The binder covers a patch of Cryobacterium flavin reductase made of strands and their adjoining loops, where aromatic and other nonpolar side chains lie among charged ones. It is a minibinder of 63 residues. Every structure and every effect on binding described here is computed, and none is measured.

Target: MTTTTDPLTLLDTFDPALSALLDEQPETESSLWWLADHTPHKQTAWSVGFLHDLIDVVSADRGFPFAVVGDHQSGRWAQLFGTPTRGYLVELGNMTDDTNDMGILAVPGGNGAQATITGTDSFVSCKLRQIVPIAGAHEALDFWVIRGTLPAGFDVEITKY

Starting binder: MKYRQIVRNKKTGEVVFTQERNGKPPHGYYALQAILEDLGLTEADDFSDIDFDKKYTFEQVEV

Here is the predicted structure of the unmutated complex.
Amino acid sequence: MTTTTDPLTLLDTFDPALSALLDEQPETESSLWWLADHTPHKQTAWSVGFLHDLIDVVSADRGFPFAVVGDHQSGRWAQLFGTPTRGYLVELGNMTDDTNDMGILAVPGGNGAQATITGTDSFVSCKLRQIVPIAGAHEALDFWVIRGTLPAGFDVEITKY
Amino acid sequence: MKYRQIVRNKKTGEVVFTQERNGKPPHGYYALQAILEDLGLTEADDFSDIDFDKKYTFEQVEV
Repeated sequence: MTTTTDPLTLLDTFDPALSALLDEQPETESSLWWLADHTPHKQTAWSVGFLHDLIDVVSADRGFPFAVVGDHQSGRWAQLFGTPTRGYLVELGNMTDDTNDMGILAVPGGNGAQATITGTDSFVSCKLRQIVPIAGAHEALDFWVIRGTLPAGFDVEITKY
Repeated sequence: MKYRQIVRNKKTGEVVFTQERNGKPPHGYYALQAILEDLGLTEADDFSDIDFDKKYTFEQVEV
């Protein structure tokens, strides 16, 4: 039975262009993957454009509050929680890193006061400077997950998991 | 305000993951990692047809 919280069903309804990307047949095995909510989705074909579009539809106000994107070959991953109107908490990690450190993106020079990003059934408490625009999630994918470098437009605050 | 995330295997009763978070976010990557380890899988495996909600409970408790 299909549920209304299925991210792929939501993406098809919200952005018809993603339906065309989902129909693309793989020519080679992809190492890129994603997860939204607790229902895992592994894409056997990858498109960086699809992952950008997936990131663009993440919204805690619409029951799609959160996504993880990753590369199983390198072990690098990023996750985001938020809304387009309030911004996002973006976290970076590497499963091969035995220190369990996690990077949190932050606006350079931003305010360290306590803040909250609220969704329908969830919220995060963070620093105000750790609330970043959607561009932060795009850089987390492009720079960190894909290339293995830190996002250029943001500070990265290290926290231990 | 902090919450403790708890993931428990329904079949064995064992807790496979806990983490304290600032706030009450969804369970994230480390919860997924713990579930995959409990199932003997990695991100490279095909787990798209596994219903995690049938196998695990996902709780958050204010601390």

At the start, the binder's Tyr29, Tyr30 and Leu32, all in a helix, rest against target residues that include Trp33, Leu35 and Trp77. The loop before the helix makes backbone hydrogen bonds with the target's Phe123 and Ser125, and a later loop reaches the target's Pro40 and Lys42. Each step alters the running best, initially this design.

Asparagine in place of Tyr30, with glutamate in place of Asp45, leaves the binder's predicted hold far looser than that of the running best. Tyr30 lies against the target's Trp77, Met102 and Tyr161, while the backbone of loop residue Asp45 bonds to the target's Lys42. The variant cannot be placed reliably. A small amide may suit that nonpolar patch poorly, though either replacement could be responsible.

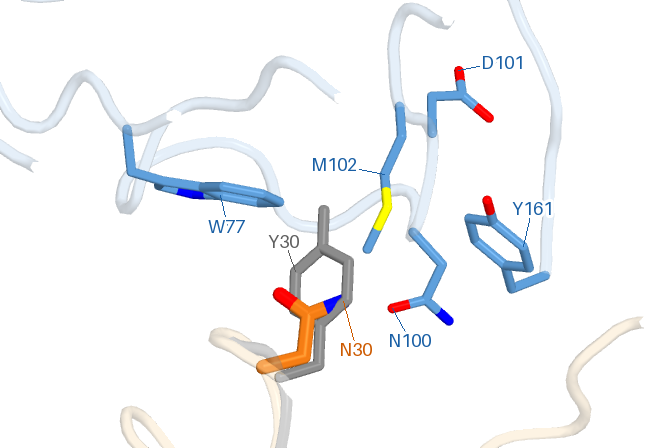
Asparagine in place of Tyr30 near the target's Trp77, Met102 and Tyr161, with the old side chain gray, the new one orange and target residues blue. These views use one predicted model apiece and draw its polar contacts as dashes; some don't hold up in repeat predictions, and the text doesn't count them.

Relative to the running best, a variant with valine in place of Pro25 and phenylalanine in place of Tyr30 is predicted to bind better. Val25 keeps proline's contact with the target's Val124 and adds Phe66 and Phe81, although the binder's Pro26 loses the target's Phe81 and Ser122. Phe30 stays against the target's Trp77 and Tyr161 but gives up Met102. Wider nonpolar contact from the loop may help. Both replacements carry forward.

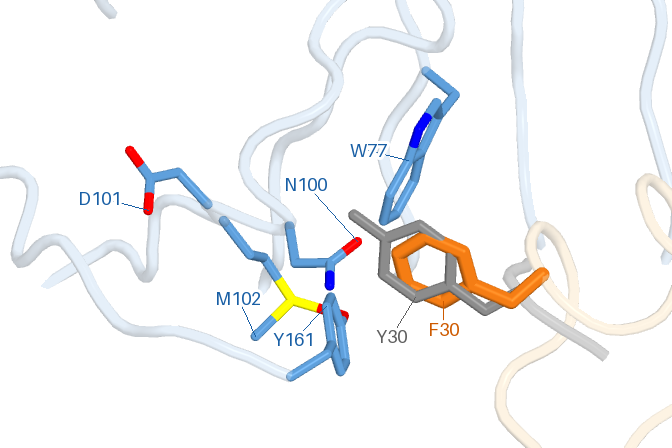
Phenylalanine in place of Tyr30, beside the target's Trp77, Met102 and Tyr161.

The binder is altered by leucine in place of both Pro26 and His27. Its modelled grip is thereby greatly loosened. Leu26 retains proline's contacts with the target's Phe66 and Gln79, and Leu27 reaches the target's Met102 and Tyr161, where histidine only grazed Gln79. However, the binder's Val25 leaves the target's Val124. The loop may need proline's rigidity.

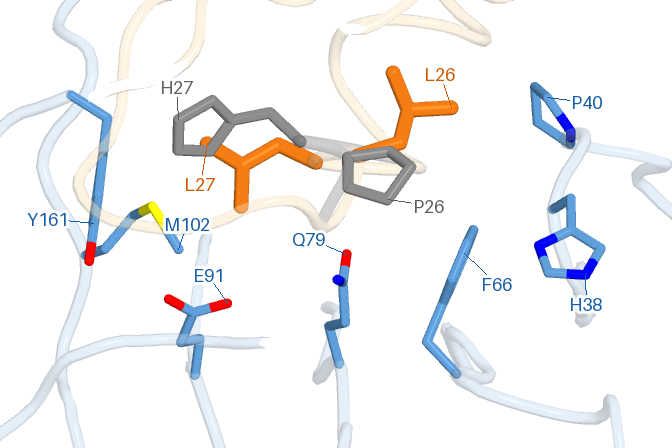
Leucine in place of Pro26 and His27, with the target's Phe66, Gln79, Met102 and Tyr161.

With histidine in place of Lys24, methionine in place of Pro26 and phenylalanine in place of Glu43, the binder is expected to bind much less tightly. In the running best, Lys24 forms a salt bridge with the target's Asp121, and Glu43 lies against the target's Trp33, His72 and Met95. No dependable pose emerges, so the loss of charge, the loss of proline and the added bulk all remain possible causes.

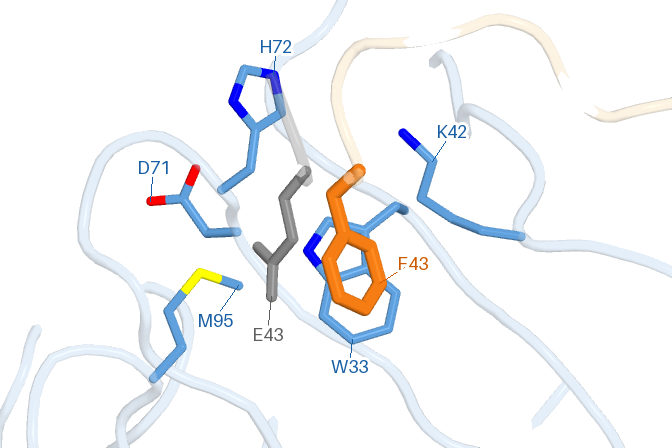
Phenylalanine in place of Glu43, near the target's Trp33, His72 and Met95.

Put simply, glutamine in place of Asn22 with tryptophan in place of Ser48 makes this binder stick less tightly in the prediction. Gln22 preserves the backbone hydrogen bond to the target's Ser125, and Trp48 leans on the target's Lys42, which serine hardly reaches. The contacts do not explain the decline.

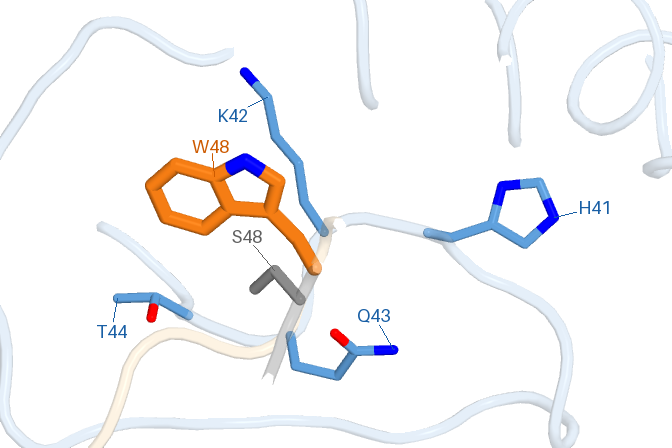
Tryptophan in place of Ser48, by the target's Lys42 and Gln43.

Methionine in place of Arg21, histidine in place of Phe30 and serine in place of Asp51 leave the computed hold far looser than that of the running best. Strand residue Arg21 forms a salt bridge with the target's Glu91, which uncharged methionine cannot replace. His30 keeps the target's Trp77 and Tyr161 and adds Met102, but brings a more polar ring. Position 51 stays clear of the target. The missing salt bridge is a plausible cause.

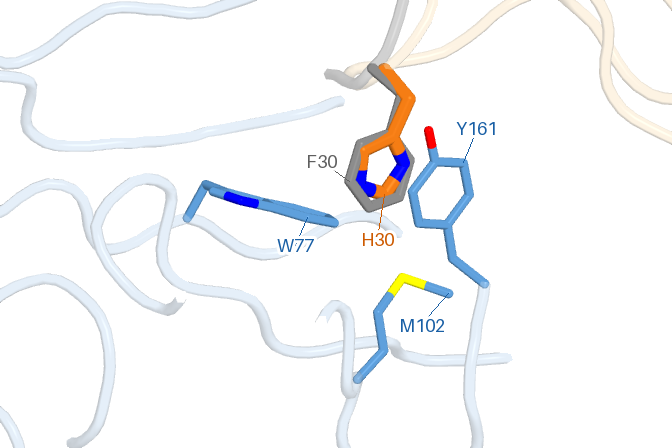
Histidine in place of Phe30, against the target's Trp77, Met102 and Tyr161.

Relative to the running best, a variant with glycine in place of Ala44, valine in place of Asp46 and serine in place of Asp53 is predicted to bind much worse. Position 44 skims the target's His72 either way, and position 46 has no lasting contact. Position 53 trades faint contacts around the target's His38 for faint ones around Pro7 and Pro40. Such small differences leave the result unexplained.

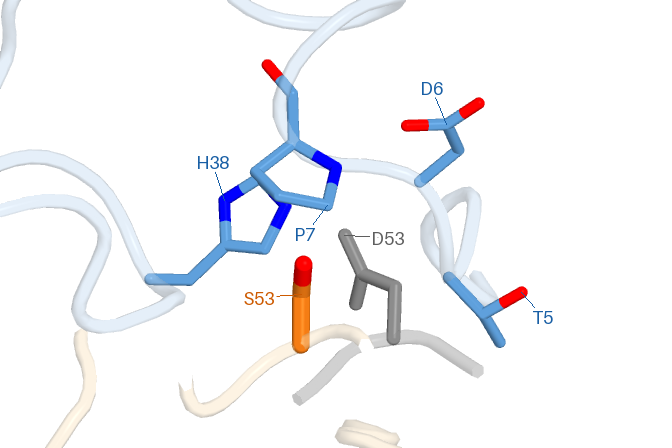
Serine in place of Asp53, near the target's Thr5, Asp6, Pro7 and His38.

Valine in place of Gly23 and leucine in place of Phe47 greatly loosen the predicted grip. Gly23 sits between the binder residues whose backbones bond to the target's Phe123 and Ser125, and Phe47 rests on the target's Lys42. The variant's position is uncertain. Branched valine may not tolerate a backbone shape that glycine adopts easily.

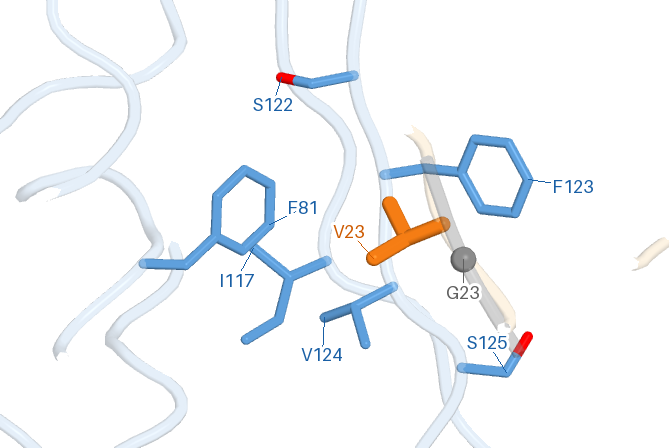
Valine in place of Gly23, laid onto the earlier design's pose beside the target's Phe123, Val124 and Ser125.

With serine in place of Asn22, aspartate in place of Glu43 and valine in place of Phe52, the binder is expected to bind far less tightly. The original residues meet the target at Ser125, around Trp33 and at Pro40, respectively. Each new side chain is smaller, which may thin the interface in several places, but there is no trustworthy pose to confirm it.

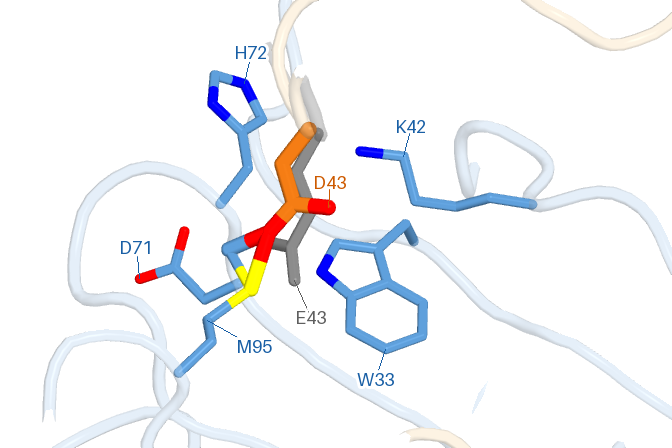
Aspartate in place of Glu43, with the target's Trp33, Lys42, His72 and Met95.

Aspartate in place of both Asn22 and Glu43 makes this binder stick less tightly in the model. Asp22 maintains the contacts with the target's Ser125. Asp43 keeps the target's Met95 but loses Trp33, His72 and the backbone bond to Lys42, and the binder's Leu32 also leaves that tryptophan. Aspartate, a carbon shorter than glutamate, seems to lack the reach for this site.

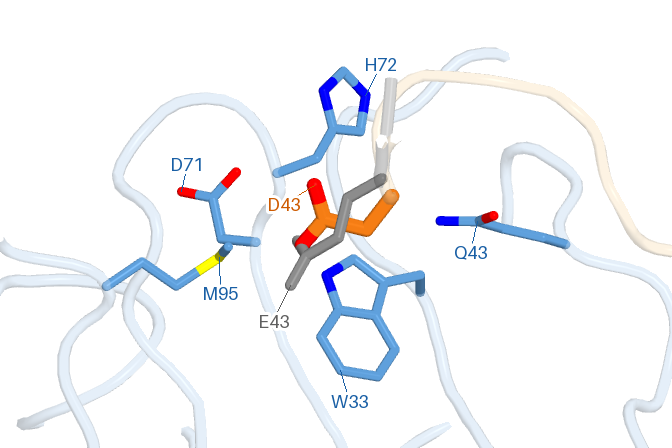
Aspartate in place of Glu43, near the target's Trp33, His72 and Met95.

Glutamate in place of Gly28, serine in place of Tyr29 and methionine in place of Phe52 leave the predicted hold much looser. In the running best, the backbone of Gly28 bonds to the target's Gln79, Tyr29 lies against the target's Trp33, Trp77 and Met95, and Phe52 covers the target's Pro40. The variant finds no convincing placement. Serine probably cannot fill the space of tyrosine's ring.

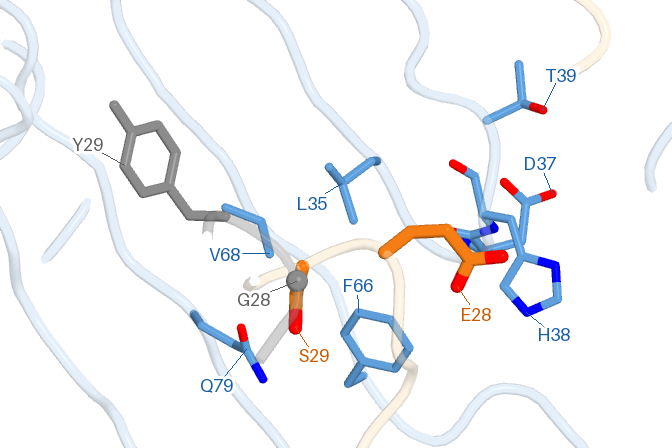
Glutamate in place of Gly28 and serine in place of Tyr29, laid onto the earlier design's pose near the target's Leu35, Phe66, Val68 and Gln79.

Relative to the running best, a variant with arginine in place of Gln19 and phenylalanine in place of Leu32 is computed to bind far worse. Arg19 adds a hydrogen bond to the target's Tyr161, which glutamine already touches. Phe32 keeps the target's Trp33 and Leu35 and adds Pro40. These gains do not account for the result, though a bulkier ring might strain the helix's fit.

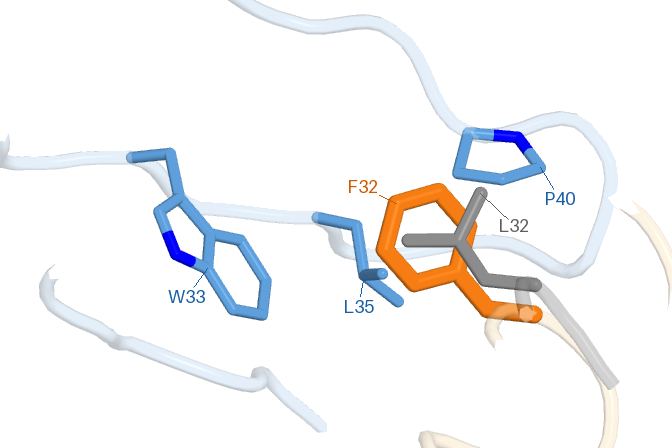
Phenylalanine in place of Leu32, by the target's Trp33, Leu35 and Pro40.

The binder is altered by tryptophan in place of Gly23 and leucine in place of Gly28. Its computed grip is thereby sharply loosened. The glycines lie by the target's Phe123 to Ser125 and by its Gln79, respectively, and no credible pose survives their replacement. As in the earlier steps at these positions, the loop may have little room for side chains.

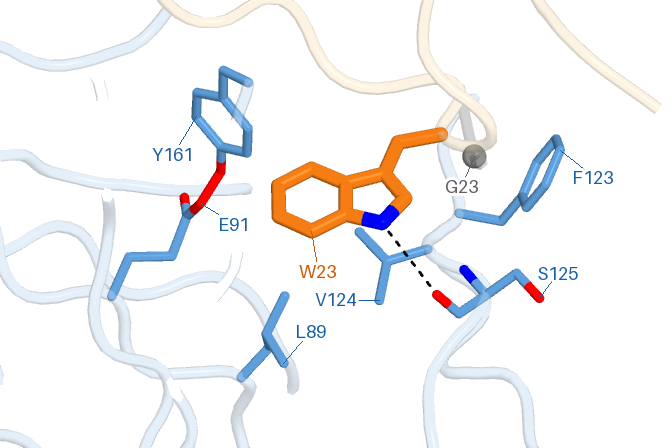
Tryptophan in place of Gly23, near the target's Leu89, Glu91, Phe123 and Ser125.

With leucine in place of Tyr29 and asparagine in place of Glu43, the binder is expected to bind much less tightly. Both positions lose the target's Trp33, although Asn43 forms hydrogen bonds with the target's His72. The binder shifts, drawing its Val25 off the target's Val124 and its Leu32 off the target's Leu35. Shorter side chains around the tryptophan may unseat it.

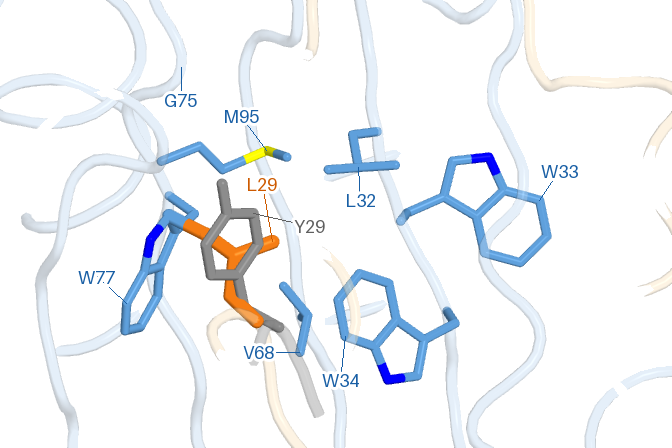
Leucine in place of Tyr29, among the target's Trp33, Val68, Trp77 and Met95.

Put simply, tryptophan in place of Gln19, phenylalanine in place of His27 and glutamate in place of Lys54 make this binder stick more tightly in the prediction. From its strand, Trp19 spans the target's Met102 as well as Tyr161, and the binder's Phe17 now meets that tyrosine too. Phe27 only brushes the target's Phe66, and position 54 remains away from the interface. Broader aromatic contact is a plausible reason, though no replacement is tested alone. All three carry forward.

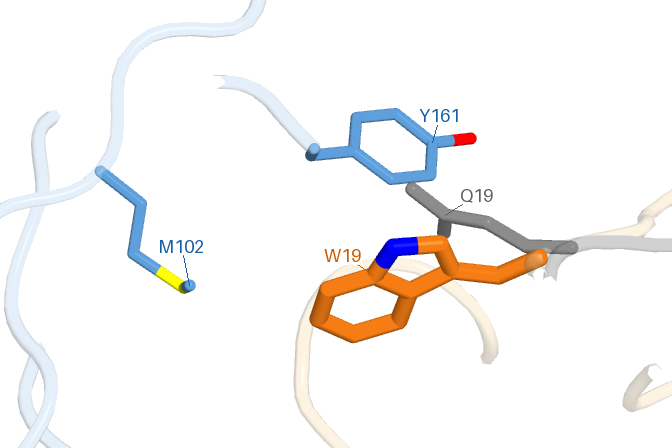
Tryptophan in place of Gln19, beside the target's Met102 and Tyr161.

Alanine in place of Val7, with glutamine in place of Glu43, leaves the predicted hold tighter than that of the running best. Position 7 makes no persistent contact either way. Glu43 at this stage touches just the target's His72 and Met95, while Gln43 also recovers Trp33 and the backbone bond to Lys42. Glutamine keeps glutamate's length without its charge, which may suit these largely nonpolar neighbours. Both replacements carry forward.

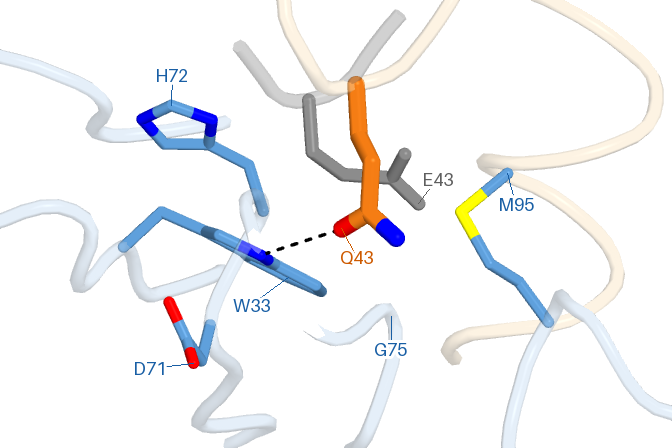
Glutamine in place of Glu43, with the target's Trp33, His72 and Met95.

Relative to the running best, a variant with serine in place of Met1, leucine in place of Arg21 and proline in place of Ala44 is predicted to bind much worse. Met1 only grazes the target's Phe123, but Arg21 pairs with the target's Glu91 and the backbone of Ala44 bonds to the target's Lys42. The pose is unresolved. Leucine cannot form the salt bridge, and proline may distort its loop.

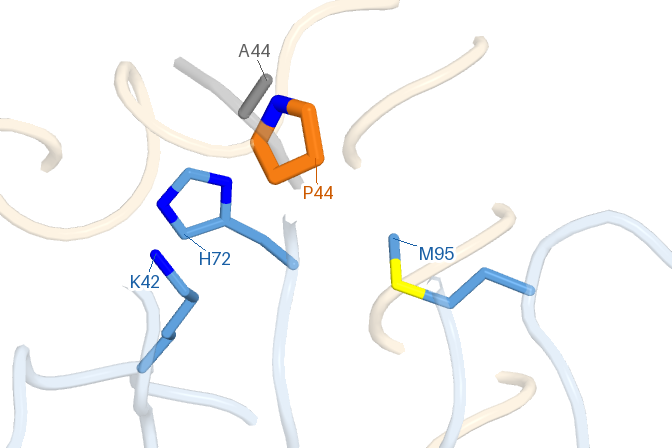
Proline in place of Ala44, near the target's Lys42, His72 and Met95.

Arginine in place of Asn22 and lysine in place of Pro26 greatly loosen the modelled grip. In the running best, Asn22 bonds through its backbone to the target's Ser125, and Pro26 nestles among the target's Asp37, Pro65, Phe66 and Phe81. The variant has no reliable placement. Flexible, charged lysine seems a poor match for that mostly nonpolar site.

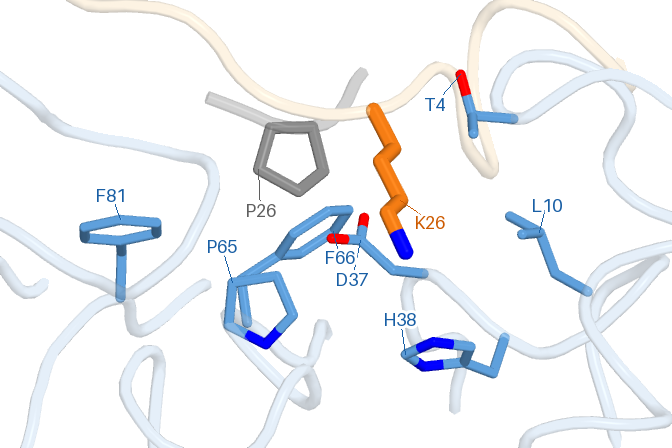
Lysine in place of Pro26, by the target's Asp37, Pro65, Phe66 and Phe81.

With leucine in place of Phe17 and proline in place of Phe30, the binder is expected to bind about as tightly. Leu17 leaves the target's Tyr161, and Pro30 keeps that tyrosine but loses Trp77 and Met102. New contacts may compensate: the binder's Tyr29 and Gln33 reach the target's Tyr161, and the backbone of its Phe27 bonds to the target's His38. Neither replacement is kept.

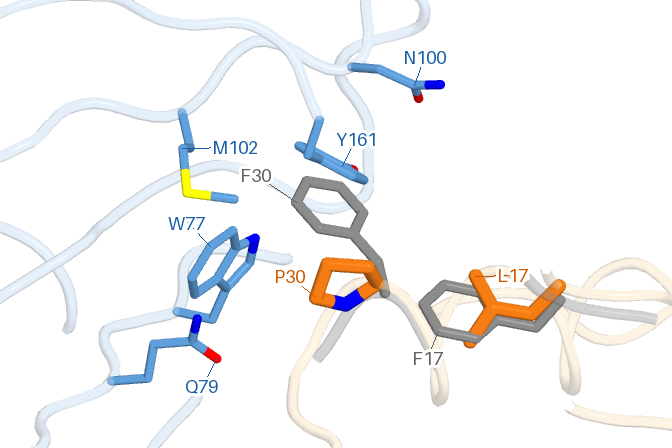
Leucine in place of Phe17 and proline in place of Phe30, with the target's Trp77, Met102 and Tyr161.

The best design overall carries Ala7, Trp19, Val25, Phe27, Phe30, Gln43 and Glu54, and is predicted to bind far better than the starting binder.

Its sequence: MKYRQIARNKKTGEVVFTWERNGKVPFGYFALQAILEDLGLTQADDFSDIDFDEKYTFEQVEV

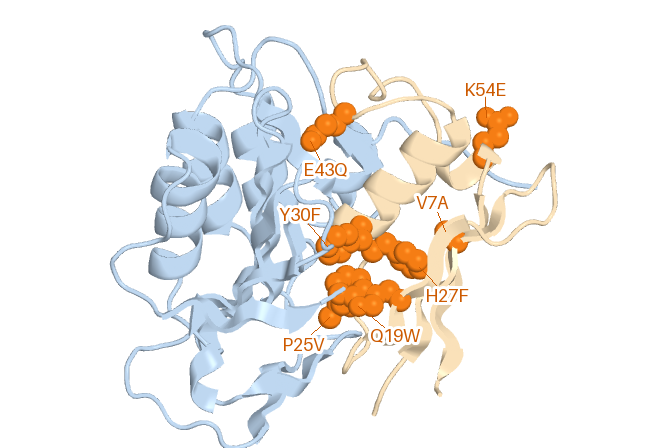
The final complex, with the target pale blue, the binder pale orange and side chains that differ from the start as orange spheres.

For this target, the predictions favor nonpolar coverage supported by backbone hydrogen bonds, though every step combines replacements and so each preference is an inference. They favor the binder's Tyr29 against the target's Trp33, Trp77 and Met95, with Leu32 alongside, and a large aromatic at binder position 19 over the target's Met102 and Tyr161. Binder position 30 does best with a nonpolar residue, which need not be aromatic. Val25 and Pro26 suit the region around the target's Phe81, and Arg21 supplies a positive charge for the target's Glu91. Binder position 43 favors glutamine's length and neutrality, while the binder's Phe47 and Phe52 cover the target's Pro40.

The predictions also favor retaining the binder's Asn22 and Lys24, whose backbones pair with the target's Ser125 and Phe123. They argue against side chains at binder glycines 23 and 28, replacing Pro26, removing the charge at 21, shortening 29 or 43, and trusting added contacts alone to raise the predicted affinity.